The target is a DUF3072 domain-containing protein from Aurantimonadaceae. Its binding site comprised a helical surface and the neighbouring strand and loops near the N-terminus.

Target sequence: MMYSSKFDHPKHGTYAHPQDVLKDDELSESEKQTVLEEWAASLKHILHNDPDAPQVKATKESLDEAIERLAAGRT

Starting nanobody (VHH) sequence: EVQLVESGGGVVQPGGSLRLSCAASGFTFSNYFMSWVRQAPGKGPEWVSWISRDGEVTFYADSVKGRFTISRDNSKNTLYLQMNSLRPEDTALYYCATDYSYNSDDWSSSQGTLVTVSS

Predicted starting complex, target first:
């Protein structure tokens, strides 16, 4: 099955890369964290059902990195 | 103690509707993404839907999109799944669960609620 590497957020639009969420200045830090976590949750469920989806794995790793970067910036 | 208790399942005919509820206790419900998962007889678990902490962002498996609606009421610590246009292939045990997405504990009710769609 083909999986998109983009995230279509119903309120904030489409993000091509996790770092684009961090750079979206219309989002608060709390909203950025929520968007990244929602994206990561959607990919975790795909990987649970299809663990051999390497493009999804790569995007998930990038999301985890972005979430850590956001948390390290403010605690 | 952390608990998730599902209810609202039953037997309906194809095309019918049901509304499932999941009552949460023992944790701060509004801090968690929530999911509905179902397991049909002889099959592995299938993620059906999930919802953001504030309830404003939702996702659905392709098999239920347009027919099911996930929602939550954080003031009542309750998660819902409105199921419309039910089909026989929707027959399953349905559970609610917390989402993985922020390294929190995943847990679900031990019981679930059974939905049977048959003529």
């Amino acid at each position: 099955m083909m999986y998109s590497s983009k995230f279509d957020h119903p309120k904030h639009g489409t993000y091509a890369h996790p770092q684009d969420v961090l750079k979206d200045d219309e989002l608060s830090e709390s909203e950025k964290q929520t968007v990244l976590e929602e994206w990561a949750a959607s990919l975790k469920h795909i990987l649970h059902n299809d663990p051999d989806a390497p493009q999804v794995k790569a995007t998930k790793e990038s999301l985890d990195e972005a979430i850590e970067r956001l948390a390290a910036g403010r605690t | 103690e952390v608990q998730l208790v599902e209810s609202g399942g039953g037997v309906v005919q194809p095309g019918g509707s049901l509304r499932l509820s999941c009552a949460a206790s023992g944790f701060t419900f509004s801090n968690y993404f929530m999911s509905w998962v179902r397991q049909a007889p002889g099959k592995g678990p299938e993620w059906v839907s999930w919802i953001s902490r504030d309830g404003e962002v939702t996702f659905y498996a392709d098999s239920v999109k347009g027919r099911f609606t996930i929602s939550r009421d954080n003031s009542k610590n309750t998660l819902y799944l409105q199921m419309n246009s039910l089909r026989p292939e929707d027959t399953a045990l349905y559970y609610c669960a917390t989402d993985y997405s922020y390294n929190s504990d995943d847990w679900s009710s031990s019981q679930g609620t059974l939905v049977t769609v048959s003529s």

All structures and binding effects described here were computed, so however reasonable they look, they remain unmeasured predictions. Numbering runs sequentially along each chain and follows no antibody scheme.

## Mutant 1: position 52

The starting design, the first lead, was edited from serine 52 to alanine. The serine lay against target Glu38. Predicted affinity was essentially unchanged, and the edit was not kept. Alanine made the same contact, suggesting that the hydroxyl added little.

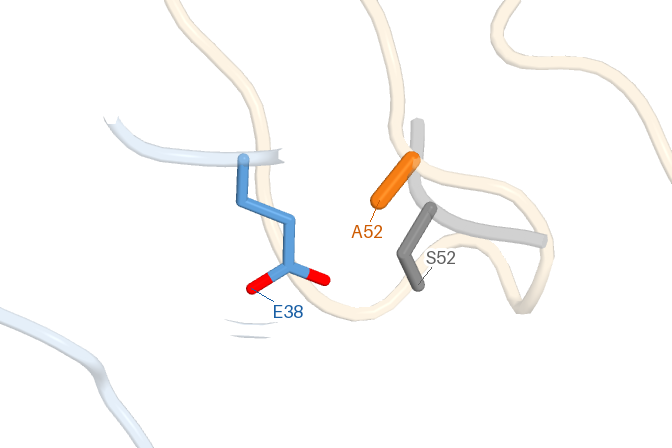
Serine 52 to alanine beside target Glu38, with the old side chain gray, the new one orange and the target blue. Each close-up shows one of several predicted models, with close polar atoms joined by dashes; the text goes by what most predictions agree on, which may be fewer bonds.

## Mutant 2: position 50

The edit tryptophan 50 to arginine replaced a ring resting on target Ser42 and His45. The modelled interaction got weaker, and the current lead stood. The mutant could not be placed reliably, perhaps because a flexible, charged chain substitutes poorly for a broad ring.

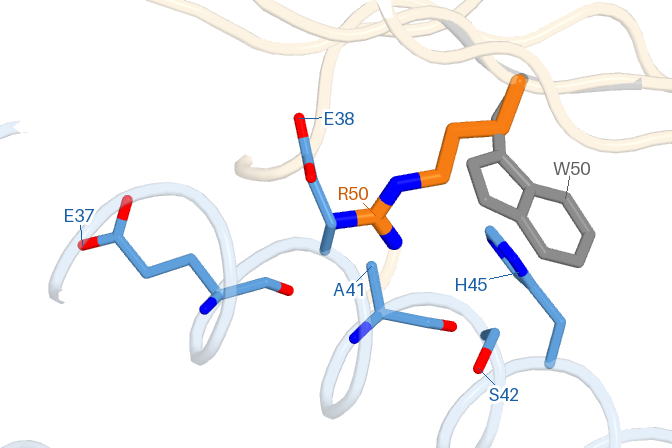
Tryptophan 50 to arginine, overlaid on the earlier pose, with target Glu37, Glu38, Ala41, Ser42 and His45.

## Mutant 3: positions 31, 59 and 107

This mutant combined asparagine 31 to aspartate, phenylalanine 59 to glutamine and tryptophan 107 to phenylalanine. Of the old residues, only Phe59 had a steady partner, target Phe7. The mutant was a far better predicted binder and became the current lead.

In a shifted pose, Phe107 lay against target Lys44, His45 and His48, Gln59 still met Phe7, and Asp31 made no lasting contact. Binder Ser35, Val37 and Trp47 gained target His45, Asn49 and Tyr3, respectively, while losses included the salt bridge from binder Arg53 to target Glu37. The smaller ring at 107 may have let the nanobody settle against the helix, but no edit was isolated.

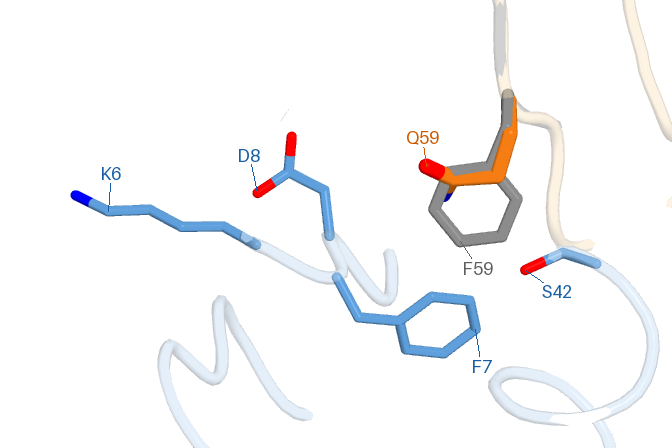
Phenylalanine 59 to glutamine, with the old binder overlaid on the new pose, near target Lys6, Phe7, Asp8 and Ser42.

## Mutant 4: positions 57, 102 and 107

The edits were valine 57 to asparagine, tyrosine 102 to arginine and phenylalanine 107 to tyrosine. Val57 had touched target Phe7, His9 and Pro10; Tyr102, target Glu37, Ala40, Ala41 and Ile67; and Phe107, the helix around target His45. Predicted affinity was much lower, and the edits were dropped. No dependable pose emerged, possibly because all three packing positions became more polar.

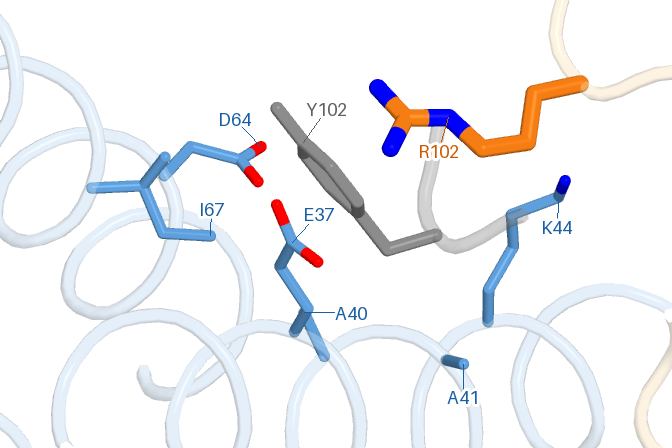
Tyrosine 102 to arginine, overlaid on the earlier pose, with target Glu37, Ala40, Ala41 and Ile67.

## Mutant 5: positions 59 and 107

Glutamine 59 to aspartate altered the neighbour of target Phe7, and phenylalanine 107 to aspartate removed the ring on target Lys44, His45 and His48. By the model, this mutant was far less likely to bind, so it was discarded. Its placement was uncertain, but burying carboxylates at uncharged packing positions would probably be costly.

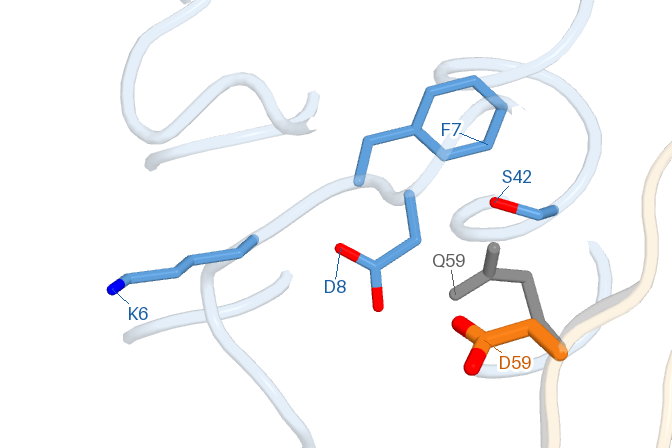
Glutamine 59 to aspartate, overlaid on the earlier pose, near target Lys6, Phe7, Asp8 and Ser42.

## Mutant 6: positions 102 and 104

Tyrosine 102 to alanine was paired with serine 104 to phenylalanine. The tyrosine had covered target Glu37, Ala40, Ala41 and Ile67, and the serine had hydrogen-bonded to target Lys44. The modelled interaction became much weaker, leaving the current lead in place. The pose moved, with Ala102 only grazing target Glu37 and Phe104 finding no steady partner. Lost ring packing, lost hydrogen bonds or both could be responsible.

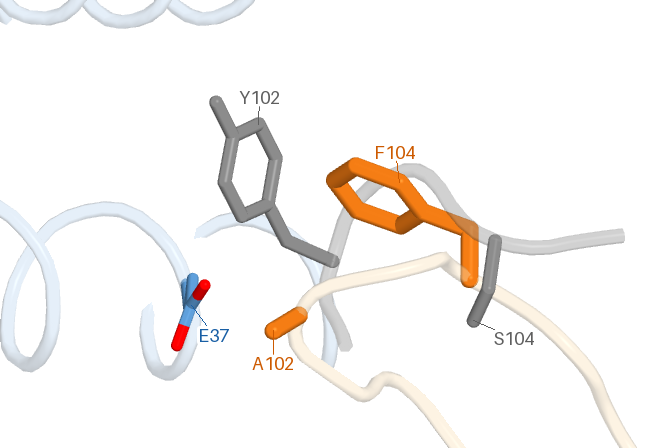
Tyrosine 102 to alanine and serine 104 to phenylalanine, with the old binder overlaid on the new pose, near target Glu37.

## Mutant 7: positions 56, 59 and 101

This mutant carried glutamate 56 to aspartate, glutamine 59 to phenylalanine and serine 101 to glycine. The old residues had, respectively, a salt bridge to target Lys11, contact with Phe7 and a backbone hydrogen bond to Lys44. It was a far poorer predicted binder and was set aside.

Asp56 kept the salt bridge and Phe59 met target Phe7 and Ser42, but Gly101 merely brushed target Glu37. The pose shifted, separating binder Ser35 and Val37 from target His45 and Asn49, which may have outweighed the contacts gained.

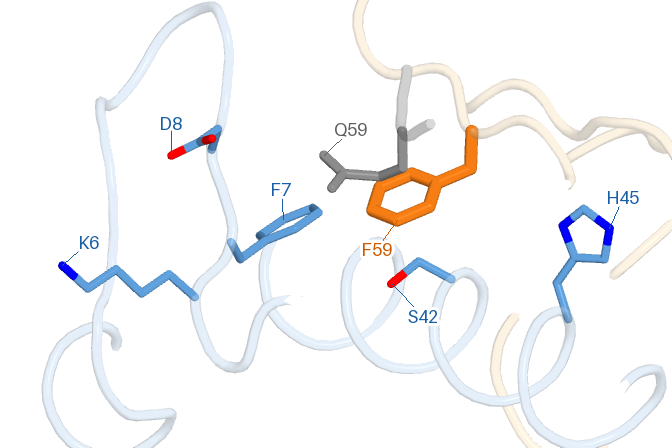
Glutamine 59 to phenylalanine among target Lys6, Phe7, Asp8, Ser42 and His45.

## Mutant 8: positions 52 and 57

Serine 52 to alanine returned alongside valine 57 to alanine. Ser52 had only skimmed target Glu38, while Val57 touched target Phe7, His9 and Pro10. Predicted affinity was higher, and this mutant became the current lead.

Ala52 packed against target Glu38, and Ala57 retained only His9. Binder Trp50 reached target Phe7, binder Glu56 leaned on target Lys11, and binder Gln59 hydrogen-bonded to the backbone of target Lys6. Smaller side chains may have let their neighbours approach. Ala52 alone had been neutral, but in a different pose, so the credit could not be divided.

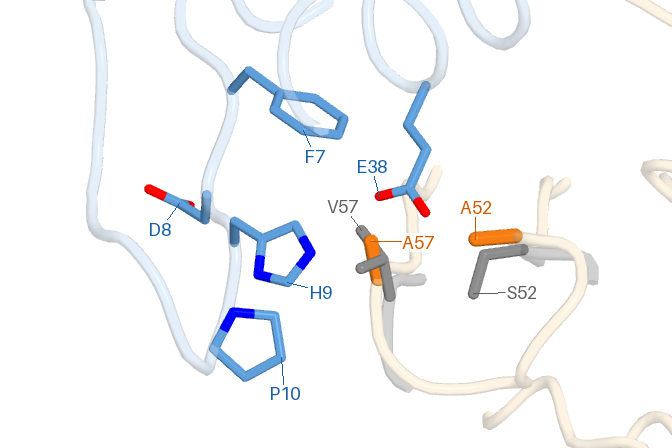
Valine 57 to alanine and serine 52 to alanine, with target Phe7, His9, Pro10 and Glu38.

## Mutant 9: positions 59 and 106

Glutamine 59 to phenylalanine was combined with aspartate 106 to alanine. Gln59 had engaged target Phe7 and the Lys6 backbone, whereas Asp106 had no stable contact. The model made binding much less likely, and neither edit was kept. No reliable pose was found. Phenylalanine cannot make the glutamine's hydrogen bond, although an indirect role for Asp106 remained possible.

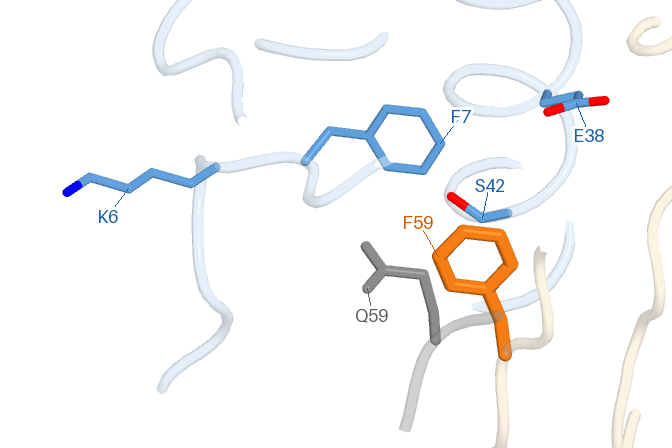
Glutamine 59 to phenylalanine near target Lys6, Phe7, Glu38 and Ser42.

## Mutant 10: position 99

The single edit aspartate 99 to threonine replaced a residue salt-bridged to target Lys44. The modelled interaction got stronger, making this the current lead. Thr99 only grazed target His45, but binder Asp105 took over the salt bridge, while binder Ser101 and Ser104 lost their backbone hydrogen bonds to the lysine. Asp105 may pair with that charge at a lower cost in shed water.

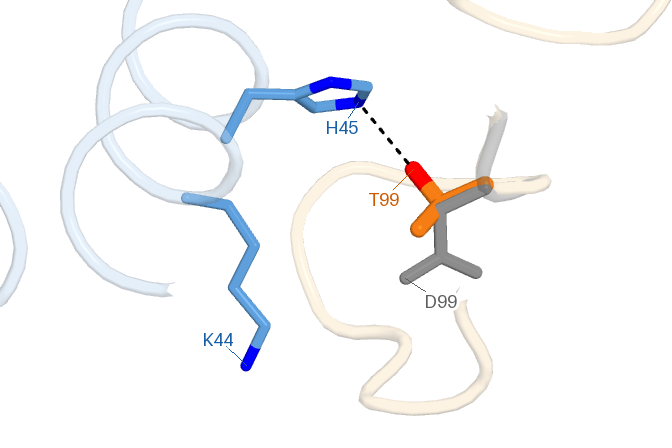
Aspartate 99 to threonine beside target Lys44 and His45.

## Mutant 11: positions 33 and 50

The edits were phenylalanine 33 to tyrosine and tryptophan 50 to aspartate. Both old rings touched target Glu38 and Ala41, and Trp50 also spanned target Phe7, Ser42 and His45. Predicted affinity was far lower, so the current lead remained. The mutant had no trustworthy pose. Aspartate plausibly left a gap and put negative charge near target Glu38, though the tyrosine's share was unknown.

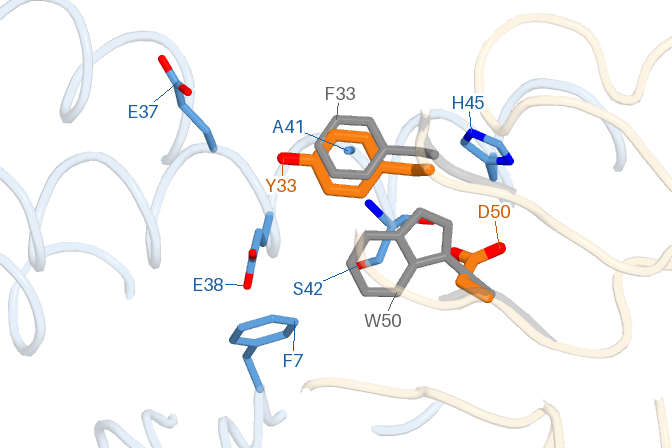
Tryptophan 50 to aspartate and phenylalanine 33 to tyrosine, overlaid on the earlier pose, with target Phe7, Glu38, Ala41, Ser42 and His45.

## Mutant 12: positions 59, 99 and 100

Glutamine 59 to phenylalanine and threonine 99 to aspartate came with tyrosine 100 to proline. Gln59 had contacted target Lys6 and Phe7, Thr99 had brushed target His45, and Tyr100 had no steady partner. The result was a much poorer predicted binder, which was not retained.

Phe59 met target Phe7 and Ser42, and Asp99 bonded to target Lys44 and His45, while Pro100 stayed unengaged. The hydrogen bond to target Lys6 was gone, as was the packing that binder Ser35, Val37 and Trp47 had gained in mutant 3. Those losses, or a loop constrained by proline, may explain the result.

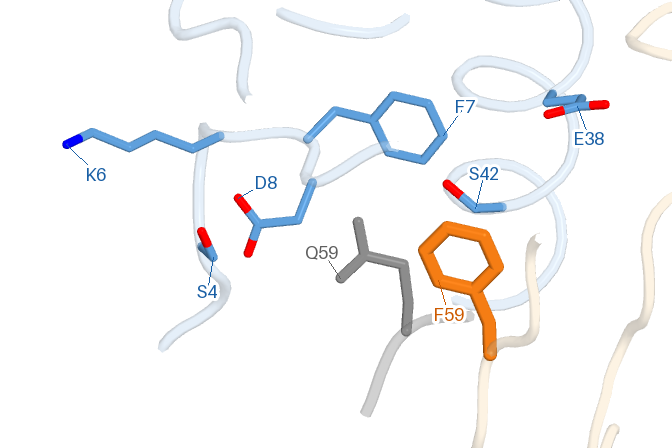
Glutamine 59 to phenylalanine with target Ser4, Lys6, Phe7 and Ser42.

## Mutant 13: positions 50, 104 and 107

This mutant joined tryptophan 50 to tyrosine, serine 104 to methionine and phenylalanine 107 to leucine. Trp50 had bridged target Phe7 and the helix, Ser104 had skimmed target Lys44, and Phe107 had covered target Lys44, His45 and His48. By the model, binding was far less likely, and the edits were dropped. No pose was secure enough to interpret, but shrinking two packing residues may have loosened the fit.

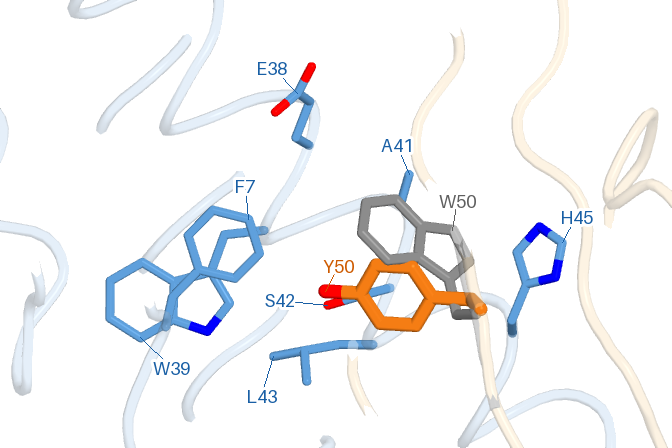
Tryptophan 50 to tyrosine, overlaid on the earlier pose, with target Phe7, Glu38, Ala41, Ser42 and His45.

## Mutant 14: position 107

Phenylalanine 107 to threonine changed only the residue lying across target Lys44, His45 and His48. The modelled interaction got much weaker, and phenylalanine stayed. Threonine reached only His48, although binder Ser104 regained its backbone hydrogen bond to target Lys44. A short, polar side chain apparently could not cover this stretch of helix.

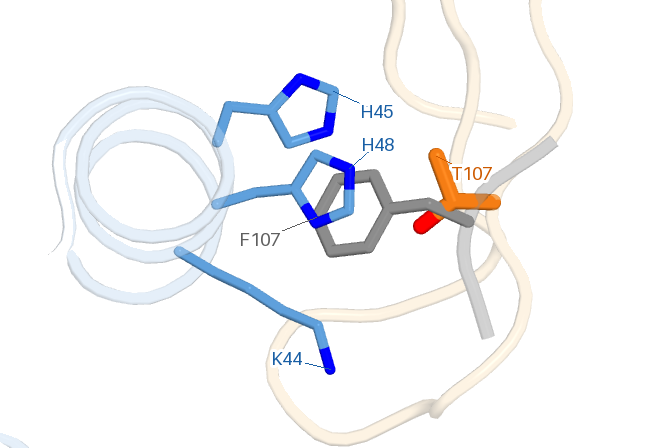
Phenylalanine 107 to threonine against target Lys44, His45 and His48.

## Mutant 15: positions 106 and 107

Aspartate 106 to alanine accompanied phenylalanine 107 to tyrosine. Asp106 had no lasting contact, while Phe107 rested on target Lys44, His45 and His48. Predicted affinity was lower, and the current lead was kept. Ala106 remained unengaged, and Tyr107 kept His48 and hydrogen-bonded to target Asn49 but left Lys44 and His45. Accommodating the hydroxyl may have displaced the ring, though the edits were not separated.

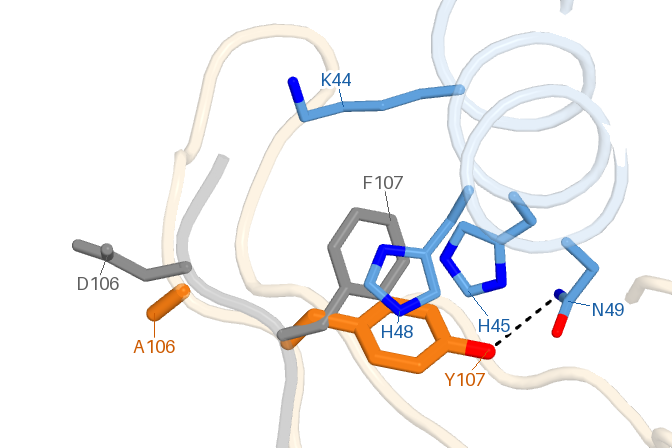
Phenylalanine 107 to tyrosine and aspartate 106 to alanine, with target Lys44, His45, His48 and Asn49.

## Mutant 16: positions 50 and 104

Tryptophan 50 to methionine was paired with serine 104 to glutamate. Trp50 had touched target Phe7, Glu38, Ala41, Ser42 and His45, and Ser104 had just reached target Lys44. This was a far poorer predicted binder and was discarded. It could not be positioned with confidence. Methionine probably lacked the breadth of tryptophan, although the glutamate may also have contributed.

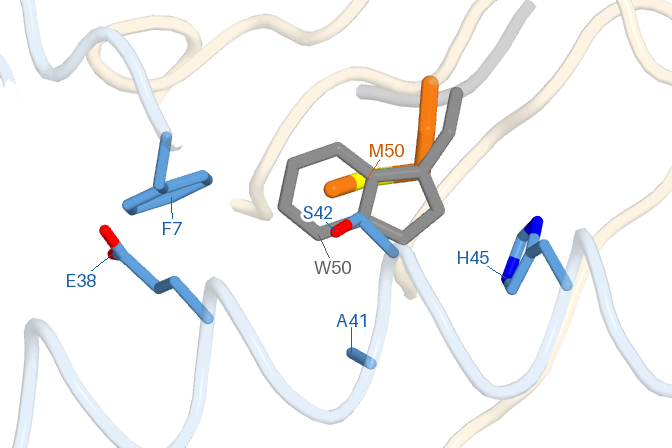
Tryptophan 50 to methionine near target Phe7, Glu38, Ala41, Ser42 and His45.

## The resulting design

Mutant 10 was the best overall and a far better predicted binder than the start, with a confidently modelled interface. It carried the new residues Asp31, Ala52, Ala57, Gln59, Thr99 and Phe107.

Final sequence: EVQLVESGGGVVQPGGSLRLSCAASGFTFSDYFMSWVRQAPGKGPEWVSWIARDGEATQYADSVKGRFTISRDNSKNTLYLQMNSLRPEDTALYYCATTYSYNSDDFSSSQGTLVTVSS

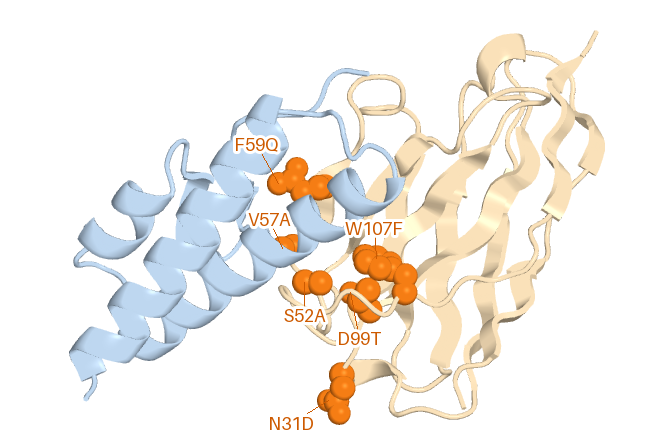
The whole final complex, with the target pale blue, the binder pale orange and the side chains that differ from the start as orange spheres.

The predictions favored a binder with aromatic side chains along the target helix: Trp50 spanning target Phe7 and the surface from Glu38 to His45, Tyr102 over target Ala40, Ala41 and Ile67, and Phe107 across target Lys44, His45 and His48. Single edits supported Trp50 and Phe107, whereas Tyr102 was changed only in combinations. The unedited binder residues Ser35, Val37 and Trp47 extended this surface.

Around that core, the model preferred small residues at binder positions 52 and 57, glutamine at 59 to reach the target backbone, and neutral threonine at 99, with Asp105 pairing with target Lys44. It disfavored mutants with smaller or charged replacements for the three rings, tyrosine at 107, or phenylalanine restored at 59.